Changing a minibinder against 5-formyltetrahydrofolate cyclo-ligase

The target is 5-formyltetrahydrofolate cyclo-ligase from an Actinomycetota bacterium: MSESKREGHDGKISRMTNTSANERKAQLRKTMRAGRESEFGCGEAHSRGLIEIVARNGFSIISGYEEFDNEPSLAGLRQWCSENGVEVLLPKMVSETELIWLGAKGQTEFSTVELVIMPALAAGRDGSRLGRGKGYFDRAVAGNRAARVVVVHDSELFESVPTEEFDQFASAVVTCGETIHCDGRLN

The starting design is a minibinder of 63 residues: MTPEERDARNRAYAAGLEEFLEEDFPPEEQEELRRLIEALRSGSVEDWGEYFMRVLDRAVANR

The two are predicted to dock like this:
């Protein structure tokens, strides 16, 4: 099968090609989707880790997600944000490819967001993430300066997950058991 | 998480990994996957993820 050759190939053979990365992503997604159905919540542990990040970094406007298909709950985080004057924007799908972002007073520009909290099927300790394959969050964060945090269940954390050249890495990963700071950019 | 919840989660991952056995991957990697699936179903594995990632890497590279 055709494999996209890397431009400027310098003889390195350990790096994943786009074709190989796509195959690994597809296979890992199948596996992780199956396990996700049996994942169990951990009470407030995800929210505790996220609250710590938001508070320590002084963020005032963040974005989250509405939990779908057993994604980690943001309920505790959203309650804390409401009580502490932190605005949380939530996505609303308006087409197969587009989101708008809704805050307390309606649609708000995503460019105002200081921290993006993203769901994923799997995440790496290096900040890599594997999404569901629709690209909504990747498109939203491309070119945006906001810090990025990925939330997964404990079994969904790996050393690294397959990525492609333009995939957006996270600065932190939050699980039930720990918060991983991937690149030192967040307090 | 209770042992019962862990067993259910492991069985769900085993089912997902079985989809790999339908792929035309090299025989060595298929056999490794079969062993992992059995370990998950029997409850004898505690950290399957890194092992699976190594098998996946090899399977895709050797296609």
């Amino acid at each position: 099968m055709s494999e996209s050759k890397r431009e400027g190939h310098d003889g390195k053979i350990s790096r994943m090609t786009n074709t190989s990365a796509n195959e690994r992503k597809a296979q890992l997604r199948k596996t992780m989707r199956a396990g996700r159905e049996s994942e169990f919540g951990c009470g407030e542990a995800h929210s505790r880790g996220l609250i710590e990040i938001v508070a320590r970094n002084g963020f005032s406007i963040i974005s989250g997600y509405e939990e779908f298909d057993n994604e980690p709950s943001l309920a505790g985080l959203r309650q804390w944000c409401s009580e502490n004057g932190v605005e949380v924007l939530l996505p609303k799908m308006v087409s197969e490819t587009e989101l708008i972002w809704l805050g307390a007073k309606g649609q708000t520009e995503f460019s105002t967001v200081e921290l993006v909290i993203m769901p994923a099927l799997a995440a790496g300790r290096d900040g890599s993430r594997l999404g569901r394959g629709k690209g909504y969050f990747d498109r939203a964060v491309a070119g945006n300066r906001a810090a990025r945090v990925v939330v997964v269940h404990d079994s969904e954390l790996f050393e690294s997950v397959p990525t492609e050249e333009f995939d957006q890495f996270a600065s932190a990963v939050v699980t039930c058991g720990e918060t991983i700071h991937c690149d030192g950019r967040l307090n | 998480m209770t042992p019962e919840e862990r067993d259910a989660r492991n069985r769900a991952y085993a089912a997902g990994l079985e989809e790999f056995l339908e792929e035309d991957f090299p025989p060595e990697e298929q056999e490794e996957l079969r062993r992992l699936i059995e370990a998950l179903r029997s409850g004898s594995v505690e950290d399957w993820g890194e092992y699976f990632m190594r098998v996946l890497d090899r399977a895709v590279a050797n296609r």

The site centres on a target helix that offers nonpolar surface at L28 and M32 beside the polar or charged R24, Q27, K30 and T31. Target E39, F40 and a stretch from S155 to P162 extend this surface, which the binder meets mainly with its first and third helices. All structures here, and all verdicts on whether a change helps, harms or leaves binding alone, come from computation rather than measurement. Each variant is made from the current lead, initially the starting design, and compared with it.

What does Q30K do, at a position in the binder's second helix with no steady target contact? The predicted effect is positive, and this variant becomes the current lead. The lysine makes no lasting contact either, so the contacts do not explain the gain.

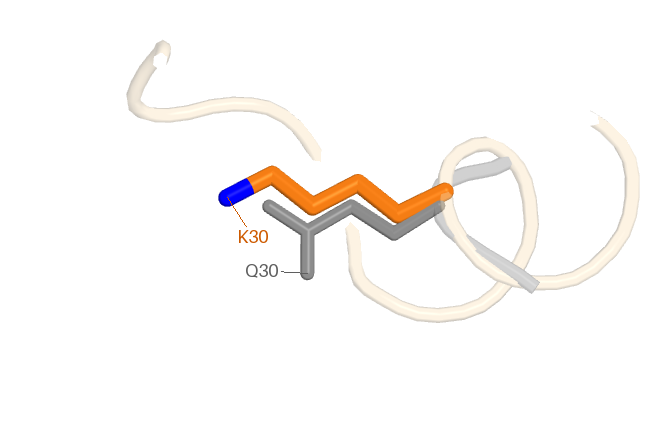
Q30K, with no target residue near enough to draw; close-ups show the old side chain in gray, the new one in orange and target residues in blue. Each close-up shows one of several predicted models, with close polar atoms joined by dashes; the description keeps to bonds found in a majority of the models.

How does F52I fare, given that this third-helix phenylalanine rests on target L28? The variant is predicted to bind much more weakly. It cannot be placed reliably on the target. Isoleucine is also hydrophobic, so the ring's size or shape may matter, either against L28 or within the binder's fold.

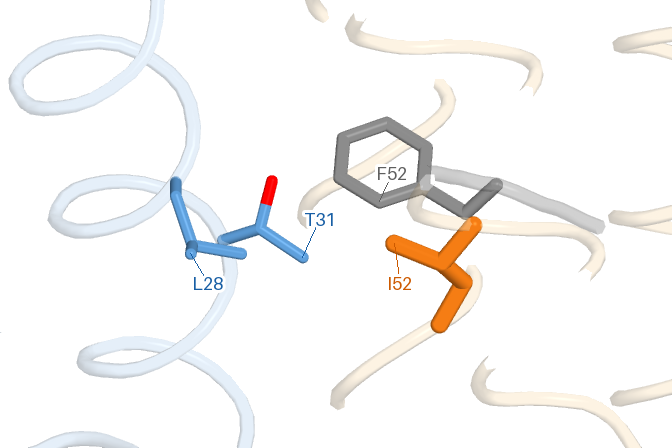
F52I, shown with target L28 and T31.

What happens when E19R and E50K reverse two charges together? Binder E19 only grazes target K30, while binder E50 lies against the like-charged target E159 and hydrogen-bonds to its backbone. Computed binding goes down sharply, and no dependable bound structure emerges. A lysine near E159 looks attractive on paper, whereas an arginine could repel target K30, but their effects cannot be separated here.

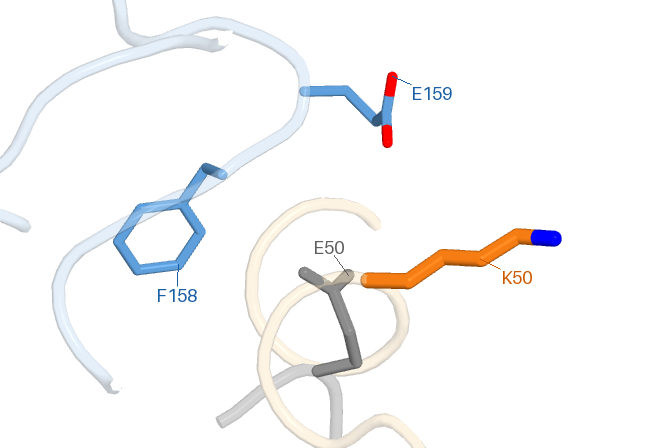
E50K, shown with target F158 and E159.

What comes of enlarging a first-helix ring with Y13W? The tyrosine lies against target T31, M32, G35 and S155 and hydrogen-bonds to E39 and S155. The change is predicted to be very damaging. Tryptophan still touches T31, M32 and S155 but loses G35 and the hydrogen bonds, and binder W48 leaves target T31. In this pose, the extra ring surface apparently cannot make up for the missing hydroxyl.

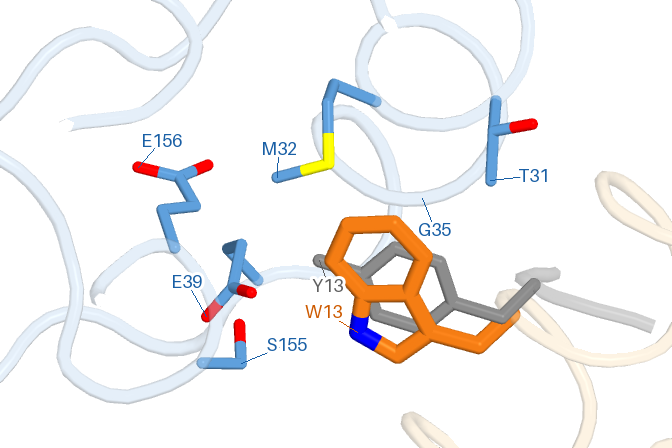
Y13W among target T31, M32, G35, E39, S155 and E156.

What if E23L puts a hydrophobic residue in the loop after the first helix? Binder E23 touches target Q27 and forms a salt bridge with target K30. The predicted effect is strongly negative. Leucine still meets Q27, but the bridge is gone and binder F25 leaves Q27, although binder R9 gains target S38. The lost charge pair is a likely cause.

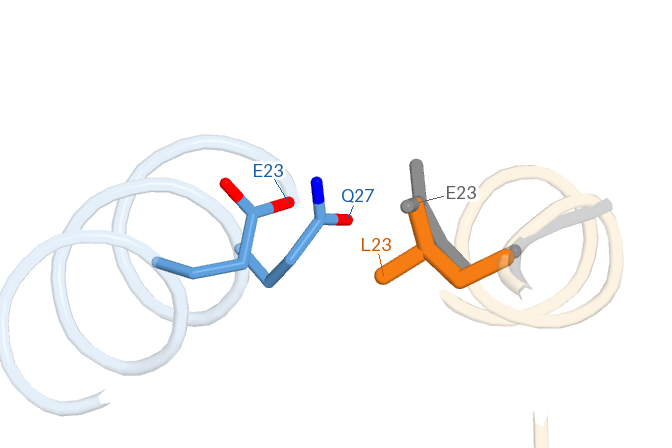
Binder E23L near target E23 and Q27, with the old binder laid onto the new pose.

How do E23D and E50Y work as a pair? One shortens the acid that meets target Q27 and K30, and the other replaces the acid beside target E159. This variant is predicted to bind far more weakly, and its position on the target is uncertain. Aspartate may be too short for the salt bridge, or tyrosine may forfeit the hydrogen bond to the E159 backbone; either change could be responsible.

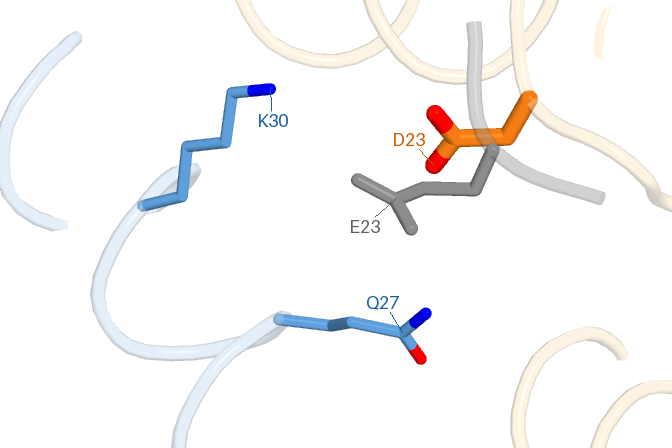
E23D, shown with target Q27 and K30.

What does E19V do alone, when the glutamate only brushes target K30? Computed binding falls steeply, leaving no trustworthy pose to inspect. So slight a contact does not explain the drop. Both variants at this position so far remove a negative charge near target K30, which suggests an electrostatic role, and valine also tends to suit helices poorly.

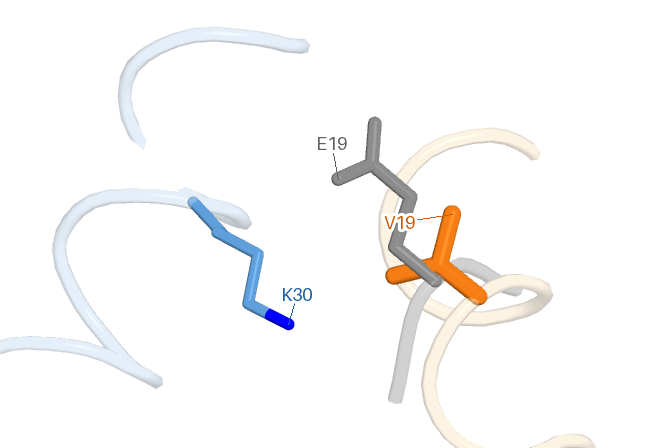
E19V beside target K30.

What about E23Q, which keeps the length of the residue touching target Q27 and bridging to target K30, but makes it neutral? It is predicted to be highly damaging. Glutamine hydrogen-bonds to Q27, but the salt bridge disappears and binder F25 again leaves Q27. Together with the leucine and aspartate variants, this suggests that the position favors both glutamate's charge and its reach.

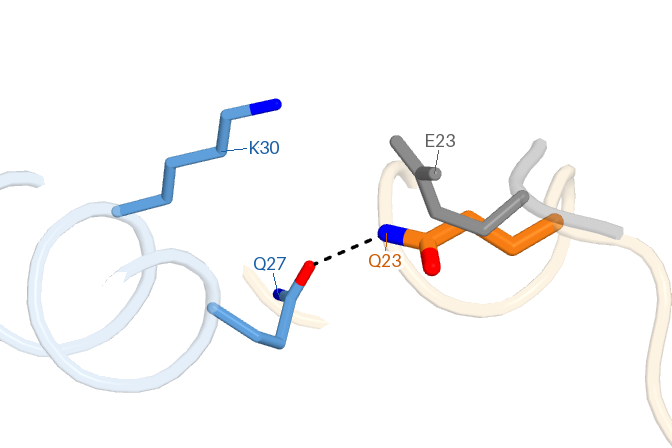
E23Q, shown with target Q27 and K30.

How does the design respond to L17V, where the first-helix leucine leans on target T31? It is predicted to bind much more weakly. Valine hardly reaches T31, and binder F25 and L56 lose target Q27 and R24, respectively. Binder E19 settles against target K30 and binder F52 against T31, but these contacts apparently cannot compensate for the shorter side chain.

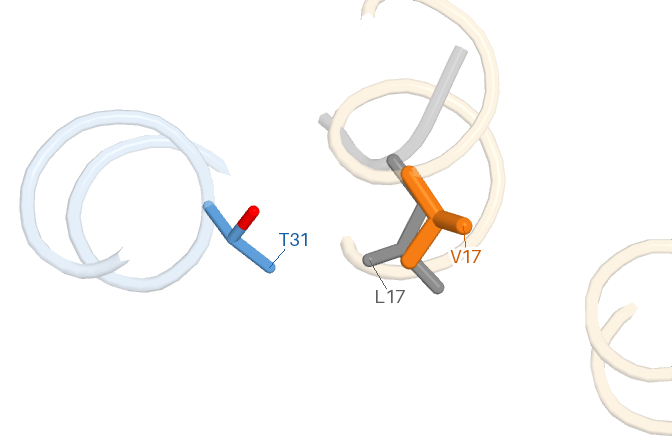
L17V beside target T31.

What follows from combining E5Q and G49M? Binder E5, in the first helix, rests on target F40, and binder G49, in the third, scarcely reaches target F158. Computed binding goes up, and both changes enter the current lead.

Glutamine keeps the F40 contact, while methionine reaches target L28, F158 and V161. The pose shifts, bringing binder M1, R9 and A12 against target E39, G35 and A34, respectively. Binder Y13 loses its hydrogen bond to E39 and its packing against S155, and binder L17 leaves T31. Covering a hydrophobic patch where glycine offered no side chain is a plausible reason for the gain, though this variant isolates neither change.

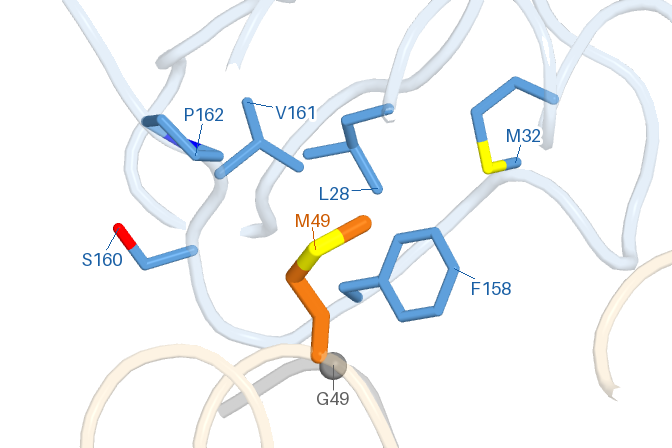
G49M among target L28, M32, F158, V161 and P162, with the old binder laid onto the new pose.

What happens when G16H gives another glycine a side chain? This first-helix residue hydrogen-bonds through its backbone to target Q27. The predicted effect is negative and large. Histidine lies against target K30 and T31 instead, and the binder moves. Its R9 gains a salt bridge with target E39, but its M1, A12 and E19 lose target E39, A34 and Q27. Glycine probably allows a close approach of the helices that a ring obstructs.

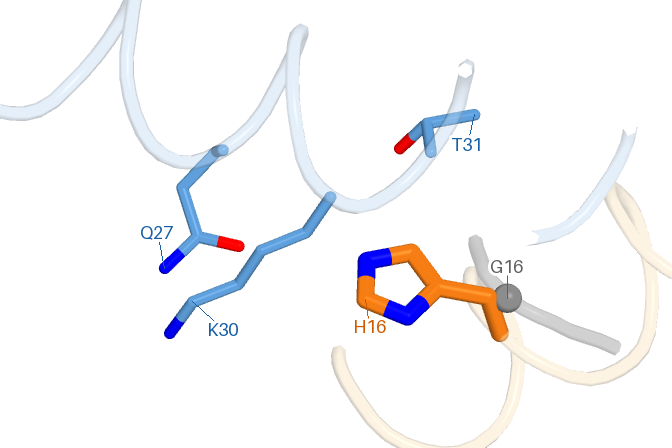
G16H near target Q27, K30 and T31, with the old binder laid onto the new pose.

How does Y13W fare now that the current lead carries Q5 and M49? Here the tyrosine touches target T31, M32 and G35 and makes no hydrogen bond to the target. The variant is predicted to bind more tightly and becomes the current lead.

Tryptophan keeps those contacts and adds target S155. Binder L17 regains target T31, and binder E23 reaches target N18 and the backbone of T19. The same change was very damaging earlier, probably because it then cost hydrogen bonds. With those already gone in the shifted pose, the larger ring can add surface at little expense.

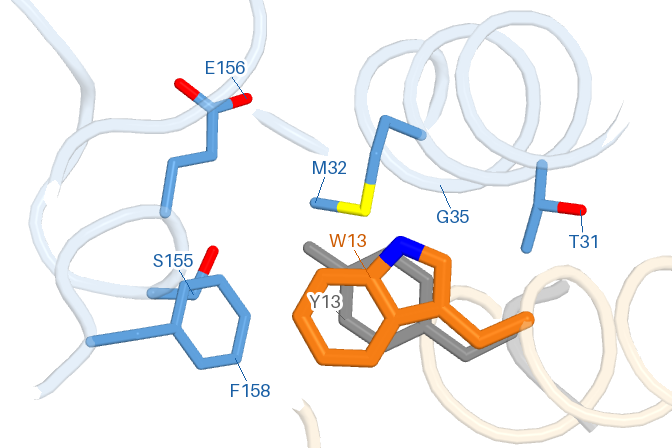
Y13W among target T31, M32, G35, S155, E156 and F158.

What is the result of Q5E together with F20L? Binder Q5 touches target F40, and the first-helix F20 spans target R24, Q27 and L28. Computed binding goes down. Glutamate keeps F40, but leucine reaches only R24 and Q27. As the pose shifts, binder E23 trades target N18 and T19 for a salt bridge with R24, close to the target's own negatively charged E23. Losing the ring's contact with L28 may matter, though Q5E could contribute.

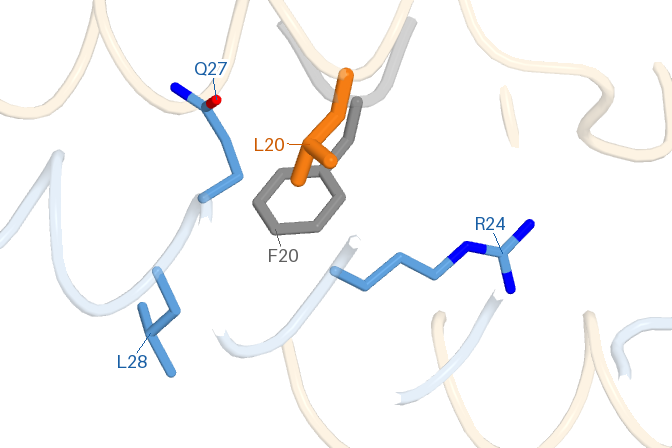
F20L, shown with target R24, Q27 and L28.

What does W48Y do to a third-helix residue that covers target L28, M32 and F158? The variant is predicted to bind far more weakly. Tyrosine retains only F158, the binder shifts, and its W13, L17 and E19 lose target S155, T31 and Q27. Tryptophan's broad double ring seems to span this hydrophobic patch in a way the smaller ring cannot.

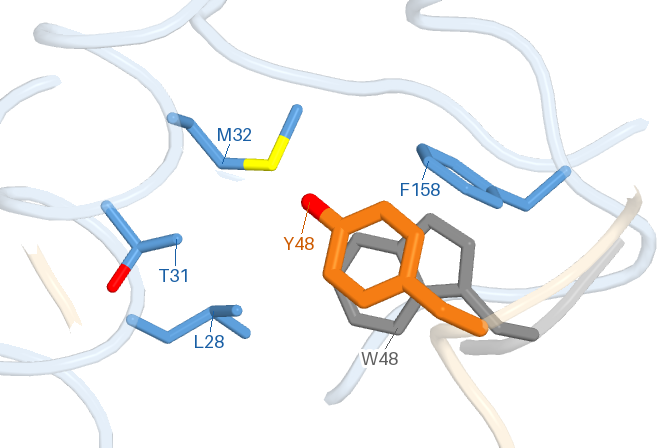
W48Y among target L28, T31, M32 and F158.

What happens next door with M49R, where methionine nestles among target L28, F158, V161 and P162? The change is predicted to be severely damaging. Arginine hydrogen-bonds to the backbone of target D154 and L157 and touches S155 and F158, abandoning L28, V161 and P162. The pose shifts and first-helix contacts rearrange. The charged tip probably favors polar partners, and the new bonds do not appear to repay the lost hydrophobic packing.

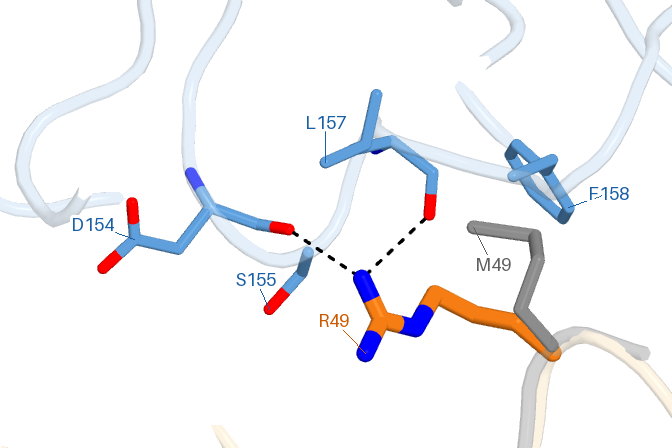
M49R near target D154, S155, L157 and F158, with the old binder laid onto the new pose.

What do E22G and V60I do together? Binder E22, at the end of the first helix, just skims target R15, and binder V60, in the third, rests on target R24. The pair is predicted to be tolerated, with binding about the same, and is not carried forward. Glycine has no steady contact and isoleucine keeps R24, while binder E23 loses target N18 and binder R63 loses its hydrogen bond to target T19. Both changes may be mild, or their effects may cancel.

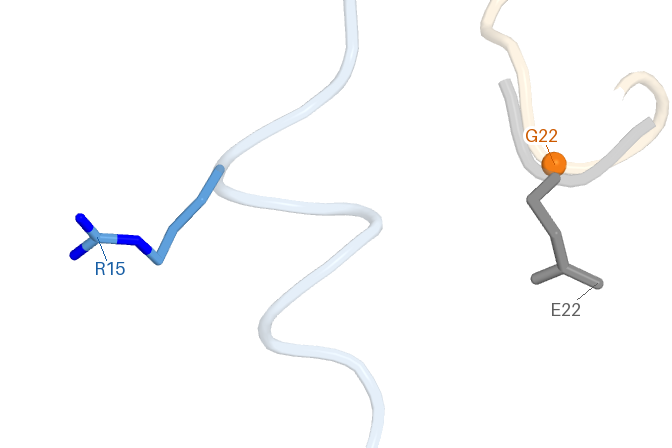
E22G beside target R15.

What if F20S replaces the ring lying across target R24, Q27 and L28 with a small polar group? The predicted effect is negative. Serine makes no steady contact, and binder E23 loses target N18 and T19, although binder E19 and D57 gain salt bridges with target K30 and R24. This single change supports the inference from F20L that the ring supplies useful packing and helps position the neighbouring loop.

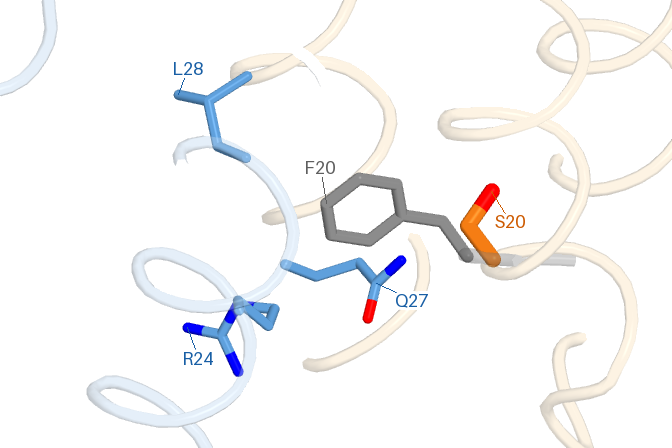
F20S, shown with target R24, Q27 and L28.

How does E22I fare, replacing the glutamate that lightly touches target R15? Computed binding is essentially unchanged, and the current lead stays. Isoleucine finds no lasting partner on the target. As with glycine here, the result suggests that this position contributes little to the interface.

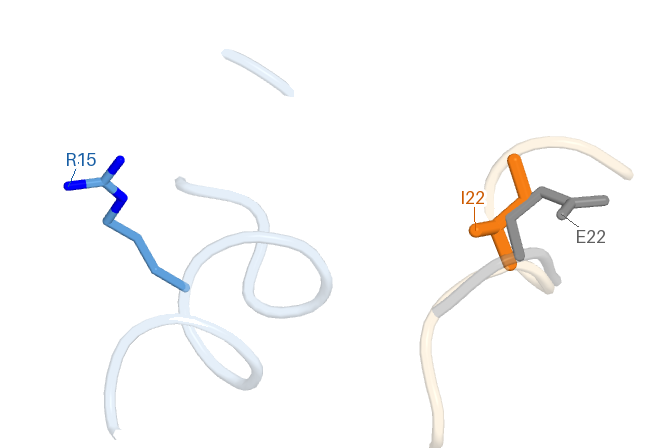
E22I beside target R15.

The best design overall carries E5Q, Y13W, Q30K and G49M and is predicted to bind much more tightly than the start: MTPEQRDARNRAWAAGLEEFLEEDFPPEEKEELRRLIEALRSGSVEDWMEYFMRVLDRAVANR

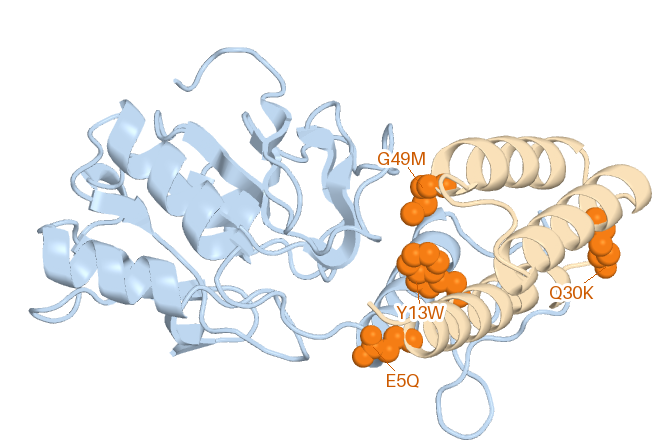
The whole final complex, with the target in pale blue, the binder in pale orange and side chains that differ from the start as orange spheres.

What, then, does this target want from a binder? The predictions favor large hydrophobic side chains over target L28, M32, F158, V161 and P162. In the final complex, which is modelled with confidence, binder W48, M49 and M53 cover that patch. Along the target helix, they favor phenylalanine at binder position 20, leucine at 17 and glycine at 16. Tryptophan is preferred at 13 once Q5 and M49 are present, whereas tyrosine does better in the pose where it makes hydrogen bonds.

At the polar edge, the predictions favor glutamate at binder positions 19 and 23. These were varied only before the lead's pose shifted; in the final design, E19 pairs with target R15 and E23 hydrogen-bonds to target T19. Binder position 22 appears permissive, and 60 may accept isoleucine. The changes to avoid are smaller side chains at binder positions 17, 20, 48 and 52, bulk at 16, a charged residue such as arginine at 49, and loss of the acids at 19 and 23.